A tryptophan stands out on one helix of this site, with an isoleucine and several basic residues around it and an acidic patch nearby. The target is holo-[acyl-carrier-protein] synthase from an unclassified Candidatus Omnitrophota bacterium, possibly just one domain of it. The binder is a nanobody, numbered sequentially along its chain. Every structure and binding effect here is a computed best guess, and none is measured.

Target sequence: MIIGTGIDIIEVSRVKKALDIWGDKFLNRVFTKRELSYANKKKFPHENLAARFACKEAVLKAFGDTRVGVNLKNIEVLNDSKGKPEVILHEEARRFANKNKLNKIIVSMSHTNNYAVSNAILWRNEY

Starting binder: QVQLVESGGGLVQPGRSLRLSCAASGYSFIGFYTAWYRQAPGKQRELVASIRHDGTINYADSVKGRFTISRDNGKNTVYLQMNSLKPEDTAVYYCNVLWGDYWGQGTQVTVSS

Folding the sequences together gives this model.
């Protein structure tokens, strides 16, 4: 059954401006090294990073009001061999998922030049 | 350089109000995520209120209905309006951005008879 949903949208220009001003400080606070490596190989790295930021926010919203101690790097958004996005939870986020018996996180991401949007669905099997 | 400056703290009697401000110089991440934390003597720092990049607001249960967070992106400033103050609200209040990595210096709030 679905135990949570979240959606987030962000202007790509806000992510680009943060990168222009803060560079590595912004990147290293929000993204894992694996996420940065994947995005840097893409034709549109700012849009890809913005979509991943929105995805992390969507997952956090789907968890509800549990934000204390959750670092956005603990919600890692990678791609499988087919290019489909998948979420890997670390540390506090993984512990929260285990406490709530979370079986699956399903995410989808999309972007234009100007906006990135992501959603997340939290699924728990009944048995 | 970006700096966060908290202000508006002080000594007040129970039932009174204070308004805290967190101002950033230059471009800041206040528009992405800003939170107020507090730390009482001998206690761990705790989240009081937060506001996300899309304006989503969250409050700790202990302050819900009494405290209000707001943000003015044009002024790079986040506010915490604290009404109906209680002695247990006594703490140093900190403004924070980007989920814990950027902190201000803190402002003392003391609620005492």
């Amino acid at each position: 059954m679905i135990i949570g949903t979240g959606i987030d949208i962000i202007e790509v220009s806000r992510v680009k401006k943060a990168l222009d001003i803060w560079g590595d400080k912004f990147l290293n606070r929000v993204f894992t090294k694996r996420e940065l490596s994947y995005a840097n190989k893409k034709k549109f790295p700012h849009e890809n990073l913005a979509a991943r930021f929105a995805c992390k926010e969507a997952v956090l919203k789907a968890f509800g009001d549990t934000r204390v101690g959750v670092n956005l790097k603990n919600i890692e958004v990678l791609n499988d061999s087919k290019g489909k996005p998948e979420v890997i939870l670390h540390e506090e986020a993984r512990r929260f998922a285990n406490k709530n018996k979370l079986n699956k996180i399903i995410v989808s991401m999309s972007h234009t030049n100007n906006y990135a949007v992501s959603n997340a669905i939290l699924w728990r099997n009944e048995y | 350089q970006v700096q966060l400056v908290e202000s508006g703290g002080g000594l007040v009697q129970p039932g009174r109000s204070l308004r805290l401000s967190c101002a950033a110089s230059g471009y800041s991440f206040i528009g992405f995520y800003t939170a107020w934390y507090r730390q009482a003597p001998g206690k761990q720092r705790e989240l009081v209120a937060s506001i996300r990049h899309d304006g989503t607001i969250n409050y700790a249960d202990s302050v819900k209905g009494r405290f209000t967070i707001s943000r003015d992106n044009g002024k790079n400033t986040v506010y915490l309006q604290m009404n109906s103050l209680k002695p247990e609200d006594t703490a140093v209040y900190y403004c924070n951005v980007l989920w814990g990595d950027y902190w201000g210096q803190g402002t003392q709030v003391t609620v005492s008879s």

Each step makes its swaps together in the reference, the best design so far.

## Step 1

With Tyr27 to Glu, Asp54 to Gln and Asp101 to Trp, the predicted grip on the target neither tightens nor loosens appreciably. In CDR1, Glu27 turns a packing contact with the target's Lys17 into a salt bridge. In CDR2, Gln54 gives up a salt bridge to the target's Lys61, escapes the like charge of its Asp8 and hydrogen-bonds to its Ile9 backbone. In CDR3, Trp101 trades a salt bridge with the target's Arg29 for broad packing along the Trp22 to Arg29 stretch. Gains and losses may cancel, and the reference stays.

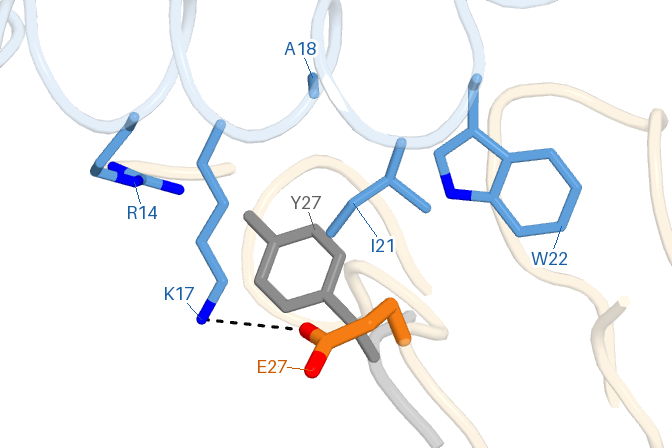
Tyr27 to Glu, with the old side chain gray, the new one orange and target residues, including Lys17 and Ile21, blue. Dashes in these pictures mark polar contacts in a single prediction; some don't hold up in repeat predictions, and the text doesn't count them.

## Step 2

Next come Tyr27 to Lys, Ser28 to Thr and Phe29 to Asp, and the variant's modelled affinity is seemingly higher than that of the reference. Lys27 reaches the target's Asp20 with a salt bridge and a backbone hydrogen bond. Thr28 rests on the target's Trp22, where serine had no lasting contact. Asp29 leaves the target's Trp22 and Phe26 for its Ile21, while the binder's Leu98 settles against Trp22, Lys25 and Phe26. Removing the phenyl ring may make room for that leucine, though no swap is isolated. All three carry forward.

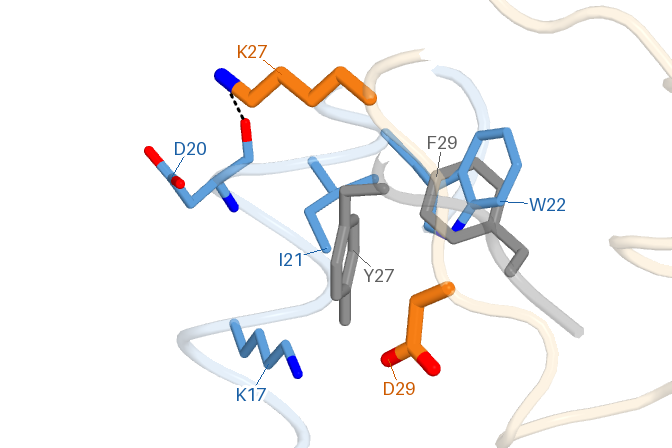
Tyr27 to Lys and Phe29 to Asp near the target's Asp20, Ile21 and Trp22, with the old binder laid onto the new pose.

## Step 3

Phe32 to Leu, Gly100 to Asn and Asp101 to Ser, when placed in the reference, shift predicted binding favorably. Leu32 keeps the target's Arg14 and Phe26 but loses its Ile10, Ala18 and Phe53. Asn100, like the glycine, only grazes the target. Ser101 holds the target's Arg29 by a hydrogen bond in place of a salt bridge. These thinner contacts do not explain the gain. This variant becomes the reference.

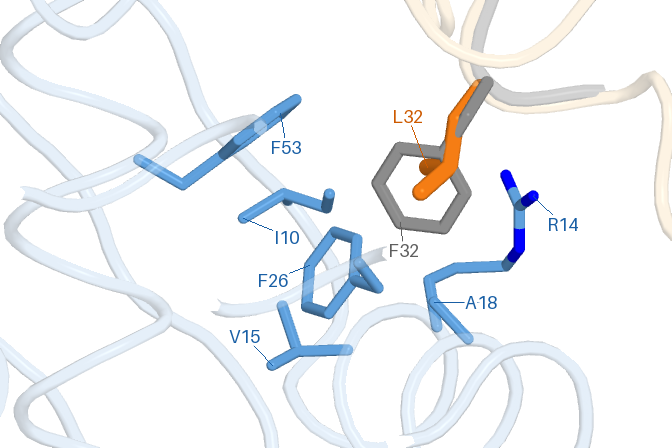
Phe32 to Leu among the target's Ile10, Arg14, Ala18, Phe26 and Phe53.

## Step 4

Here's the takeaway for Asp54 to Glu, Thr56 to Tyr and Tyr102 to Gln: predicted binding deteriorates sharply. Glu54 keeps the salt bridge to the target's Lys61 and bonds to its Ile9 backbone, and Tyr56 leans on that same lysine. But Gln102, in CDR3, loses the tyrosine's packing against the target's Trp22 and Lys25, and its hydrogen bond to Lys25. CDR1 also releases the target's Asp20 and Ile21. The losses along this helix plausibly outweigh the CDR2 gains.

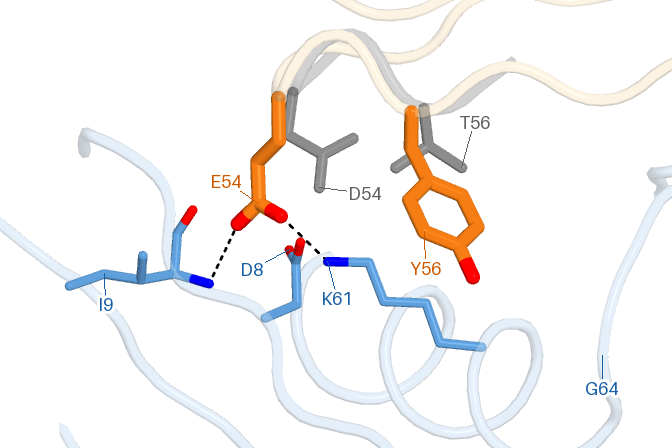
Asp54 to Glu and Thr56 to Tyr beside the target's Asp8, Ile9 and Lys61.

## Step 5

With Arg52 to Thr, His53 to Lys and Asn100 to Tyr, the computed grip loosens greatly. The variant cannot be placed reliably, so only the old contacts are informative. In CDR2, Arg52 pairs with the target's Glu57, and His53 hydrogen-bonds to its Asp8 while nestling among Ile10, Phe53 and Glu57. Threonine lacks the arginine's charge and reach, and lysine lacks the histidine's flat ring, so either could matter.

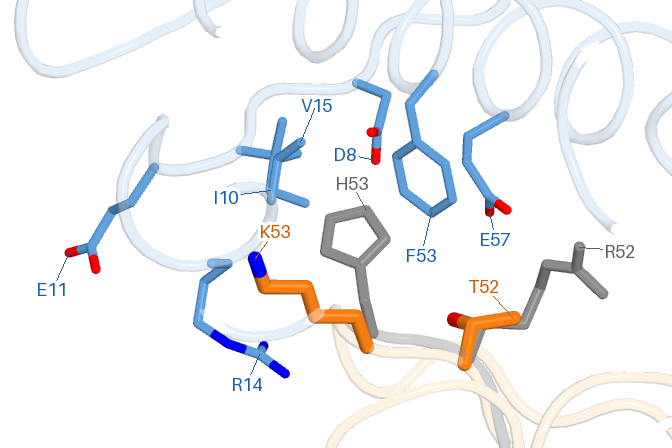
His53 to Lys and Arg52 to Thr, laid onto the earlier pose near the target's Asp8, Phe53 and Glu57.

## Step 6

For Lys27 to Ser, Leu98 to Ile and Ser101 to Ile, the expected affinity is lower than that of the reference. Ser27 gains a backbone hydrogen bond with the target's Lys17 but lets go of its Asp20 and Ile21. Ile98 keeps the target's Trp22 and Phe26 but misses Lys25. Ile101 spreads over all three and the target's Arg29, losing the serine's hydrogen bond. Extra nonpolar contact apparently does not repay these losses.

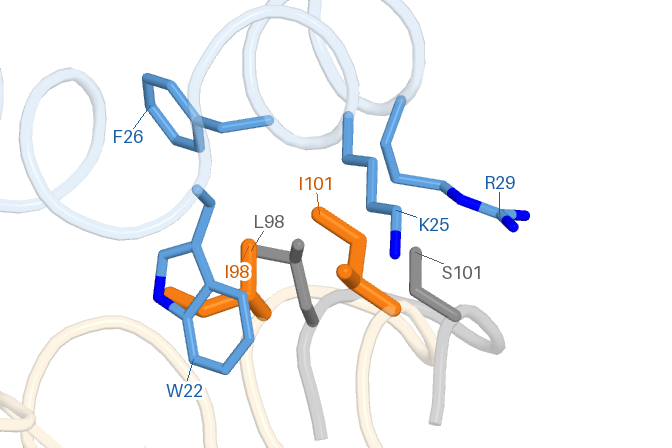
Leu98 to Ile and Ser101 to Ile against the target's Trp22, Lys25, Phe26 and Arg29.

## Step 7

Placed in the reference, Asp54 to Glu, Leu98 to Tyr and Ser101 to Ala shift modelled binding unfavorably. The pose moves. Tyr98 leaves the target's Trp22 patch for its Arg29, Val70 and Leu72, while Ala101 holds nothing. Glu54 loses the salt bridge to the target's Lys61 and sits near its acidic Asp8 and Glu57. The binder's Lys27 and Thr28 also lose their contacts. The new pose seems a poor exchange for the old.

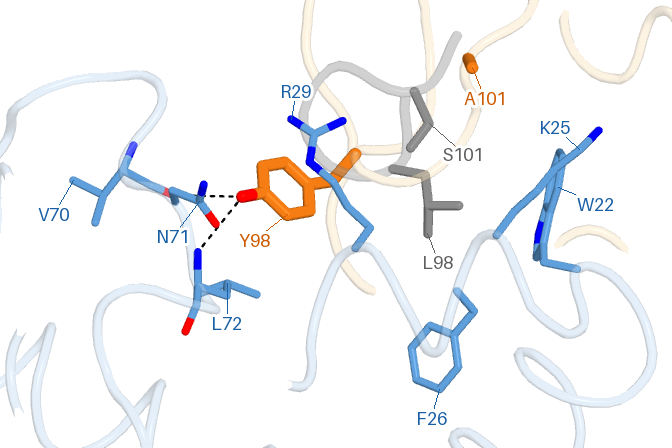
Leu98 to Tyr and Ser101 to Ala, with the target's Trp22, Arg29, Val70 and Leu72.

## Step 8

The takeaway for Asp29 to Gly, Ser101 to Leu and Tyr102 to Thr is that computed binding deteriorates. In the current reference, Asp29 forms a salt bridge with the target's Arg14 and lies against its Lys17, Ile21 and Trp22, whereas glycine merely brushes Ile21. Leu101 covers the target's Trp22 and Lys25 but cannot donate or accept a side-chain hydrogen bond at Arg29. Thr102 keeps only Trp22. Each swap removes a polar interaction, which may add up to the decline.

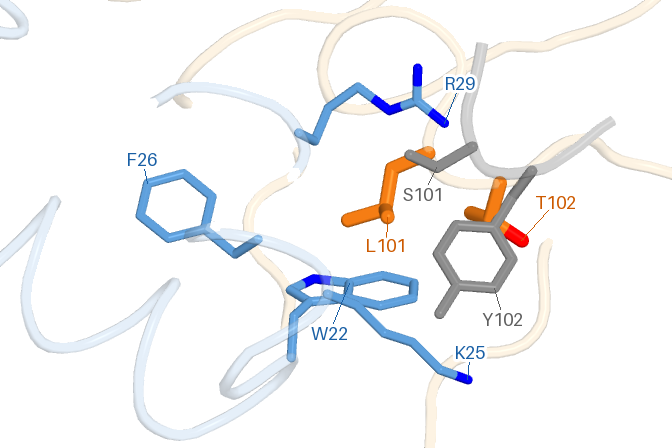
Ser101 to Leu and Tyr102 to Thr beside the target's Trp22, Lys25 and Arg29.

## Step 9

The predicted grip of the variant with Gly31 to Lys, Arg52 to Gln and Asp54 to Arg loosens drastically. No dependable pose emerges. Gln52 cannot keep the salt bridge to the target's Glu57. The other swaps put positive charges where the old residues face the target's Arg14 and Lys61, so repulsion is a reasonable suspect too.

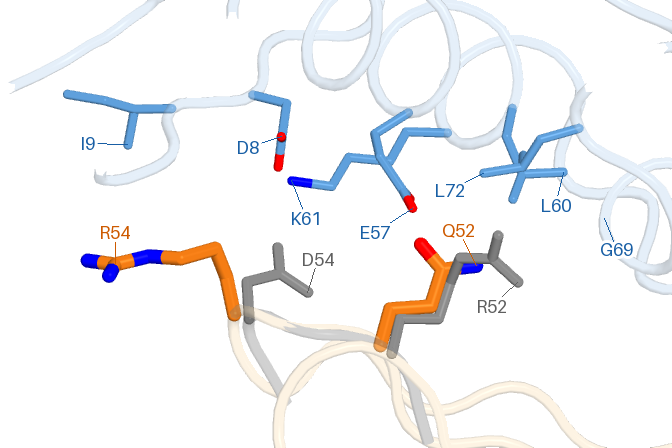
Asp54 to Arg and Arg52 to Gln near the target's Asp8, Glu57 and Lys61.

## Step 10

With Asp29 to His, Gly31 to Arg and Tyr102 to Leu, the modelled affinity is seemingly far below that of the reference. The binder's placement is again uncertain. CDR1 loses an acid and gains a base beside the target's Arg14, a likely electrostatic mismatch. Leu102 also lacks the tyrosine's means of hydrogen-bonding to the target's Lys25.

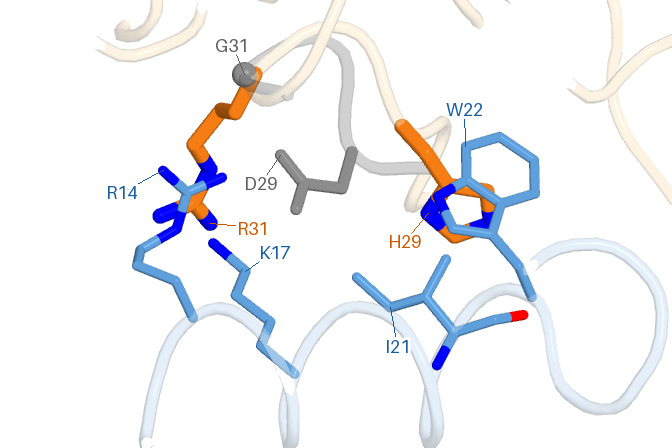
Asp29 to His and Gly31 to Arg, laid onto the earlier pose by the target's Arg14, Lys17 and Ile21.

## Step 11

Lys27 to Tyr, Asp29 to Phe and Ser101 to Asp, when put into the reference, shift expected binding very unfavorably. All three restore starting residues. Asp101 regains its salt bridge to the target's Arg29, but Tyr27 drops the bond to the target's Asp20 and hardly meets its Ile21. Phe29 touches the target's Arg14 without pairing with its charge. The result suggests that this helix face prefers the more polar CDR1.

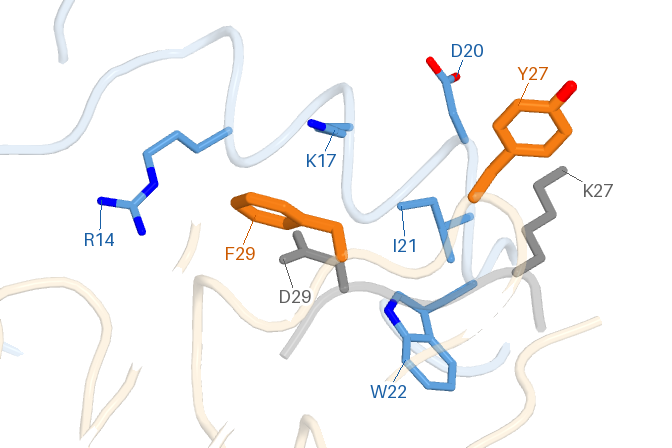
Asp29 to Phe and Lys27 to Tyr along the target's Arg14, Lys17, Asp20 and Ile21.

## Step 12

For Gly31 to Pro, Arg52 to Thr and Asn100 to Glu, the takeaway is that predicted binding deteriorates severely. The model finds no trustworthy arrangement. Gly31 and Asn100 only skim the target, while Arg52 supplies the salt bridge to its Glu57. Losing that bridge is one candidate cause, and proline constraining the CDR1 backbone is another.

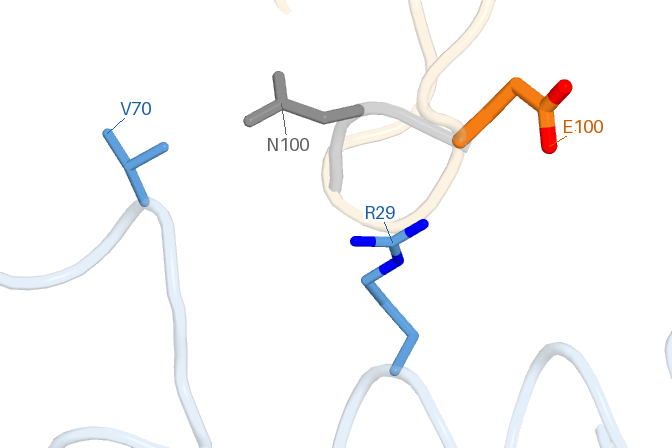
Asn100 to Glu, laid onto the earlier pose near the target's Arg29 and Val70.

## Step 13

With Thr28 to Tyr, Val97 to Trp and Leu98 to Trp, the modelled grip loosens markedly. Tyr28 moves from the target's Trp22 to its Ile21, and Trp97 loses the valine's contact with Trp22. Trp98 reaches the target's Ala18 and Trp22 but abandons Lys25 and Phe26. The binder's Lys27 and Asp29 slip off Ile21 as well. The space around the target's tryptophan seems too tight for these rings together.

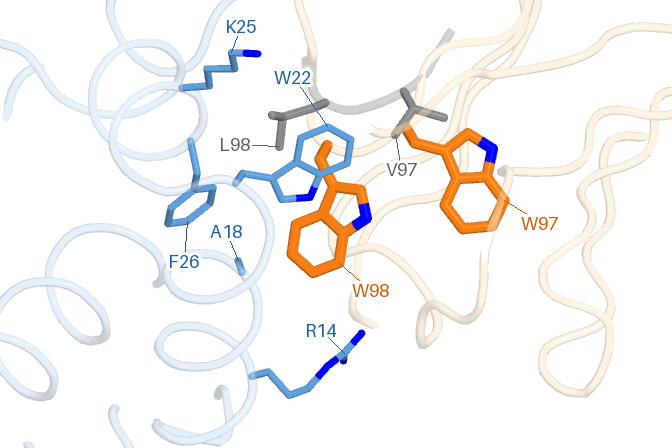
Leu98 to Trp and Val97 to Trp around the target's Ala18, Trp22, Lys25 and Phe26.

## Step 14

After Asp29 to Asn, Arg52 to Lys and Asp54 to Trp, the computed affinity is much lower than that of the reference. The pose is unresolved. Asn29 and Trp54 remove the charges that pair with the target's Arg14 and Lys61. Lys52 stays positive but may not reproduce the arginine's geometry at the target's Glu57.

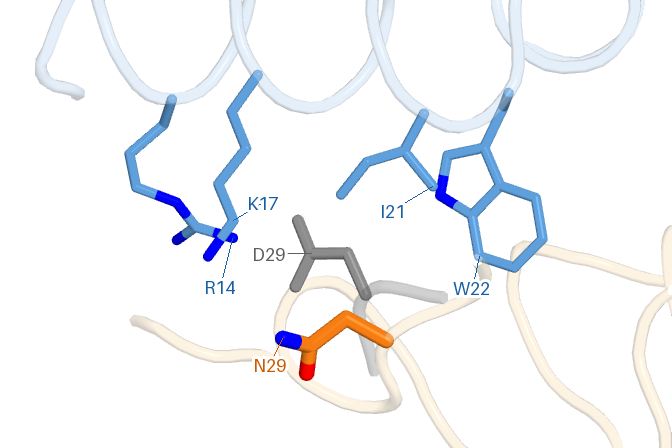
Asp29 to Asn, laid onto the earlier pose beside the target's Arg14, Lys17, Ile21 and Trp22.

## Step 15

Gly31 to Ser, Thr56 to Ser and Tyr59 to Gln, placed in the reference, shift predicted binding favorably. Ser31 makes a backbone hydrogen bond with the target's Arg14, which glycine only grazed. In CDR2, Ser56 remains marginal to the target's Lys61, and position 59 stays out of contact. Elsewhere, the binder's Asp29 and His53 gain backbone hydrogen bonds with the target's Trp22 and Arg14 respectively, and Arg52 leans on Lys61. The loops may seat better, though no single swap can be credited. All three carry forward.

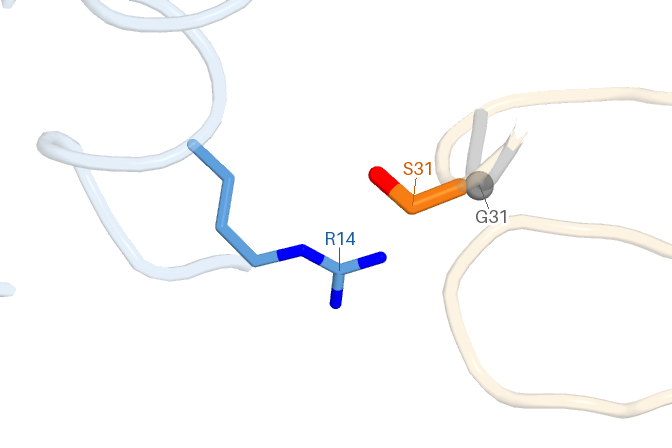
Gly31 to Ser next to the target's Arg14.

## Step 16

Here's the takeaway for Asp29 to Glu, Leu32 to Thr and Asn58 to Asp: expected binding deteriorates steeply. No credible pose remains. Glu29 lengthens a side chain lying against the target's Lys17 and Ile21. Thr32 offers less nonpolar surface than leucine to the target's Arg14 and Phe26. Asp58, in CDR2, brings a like charge toward the target's Asp65. Any of these could contribute.

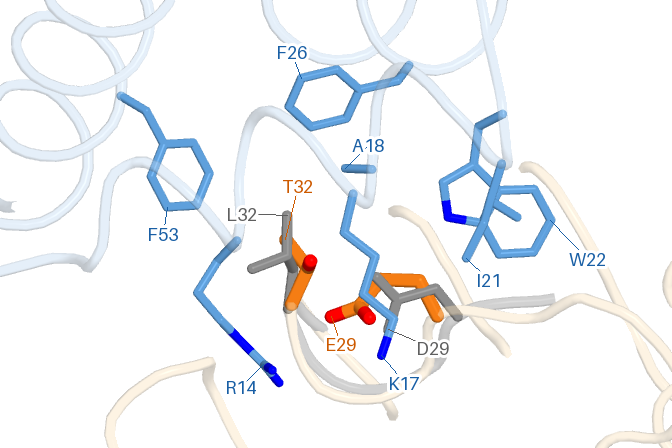
Asp29 to Glu and Leu32 to Thr, with the target's Arg14, Lys17, Ile21 and Phe26.

## Step 17

With Leu32 to Ile, Leu98 to Asp and Ser101 to Thr, the predicted grip loosens substantially. Ile32 exchanges the target's Phe26 for its Phe53. Asp98 hydrogen-bonds to the target's Trp22 but loses Lys25 and Phe26, and Thr101 gives up the hydrogen bond to its Arg29. The binder's Thr28 and Asp29 also release Trp22. Both leucines have left the target's Phe26, and placing a charge on that aromatic patch is probably costly.

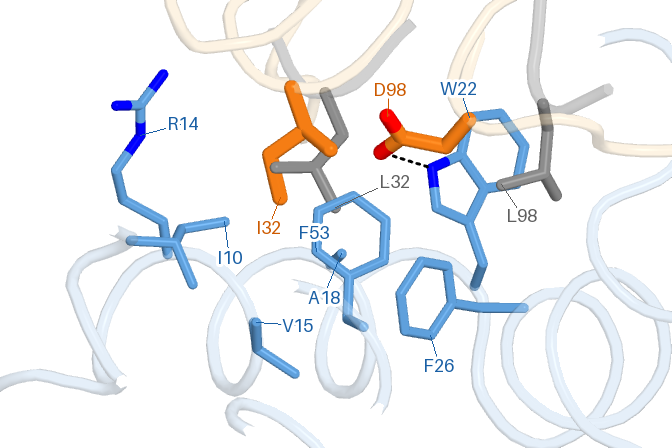
Leu32 to Ile and Leu98 to Asp among the target's Arg14, Trp22, Phe26 and Phe53.

## The resulting design

The best design comes from step 15 and carries the swaps of steps 2, 3 and 15. Its interface is modelled with confidence, and its predicted binding is far better than that of the start.

Final binder: QVQLVESGGGLVQPGRSLRLSCAASGKTDISLYTAWYRQAPGKQRELVASIRHDGSINQADSVKGRFTISRDNGKNTVYLQMNSLKPEDTAVYYCNVLWNSYWGQGTQVTVSS

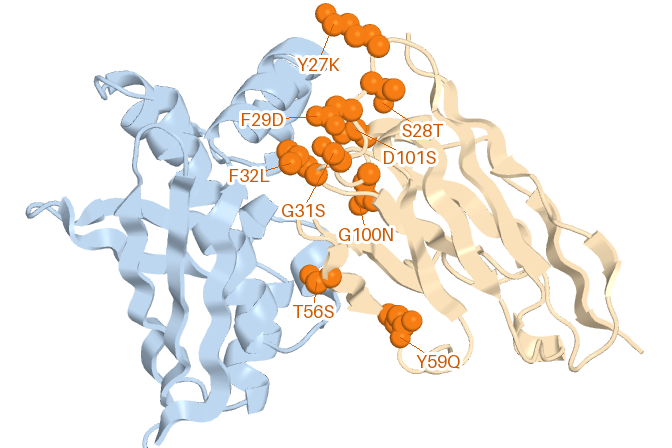
The whole final complex, with the target pale blue, the binder pale orange and side chains that differ from the start as orange spheres.

## What the target wants

Because swaps always come in groups, these preferences are inferences. The predictions favor surrounding the target's Trp22 with the binder's Val2, Thr28, Val97, Leu98 and Tyr102, and covering its Phe26 with leucines at binder positions 32 and 98. The binder's Trp99, never swapped, spans the target's Phe26, Arg29, Val30, Phe53 and Leu72.

Along the target's Arg14 to Ile21 stretch, they favor a polar CDR1 with Lys27, a short acid at 29 and a small residue such as serine at 31. A serine at binder position 101 suits the target's Arg29. In CDR2, they favor keeping Arg52 against the target's Glu57 and His53 against its Asp8 and Phe53. The binder's Asp54 pairs with the target's Lys61, though glutamine appears tolerable there in one combination.

The predictions argue against replacing the binder's Arg52, since every variant that does so loses a reliable pose. They also disfavor a base at binder position 31, bulky rings or an acid at 98, and giving up Tyr102.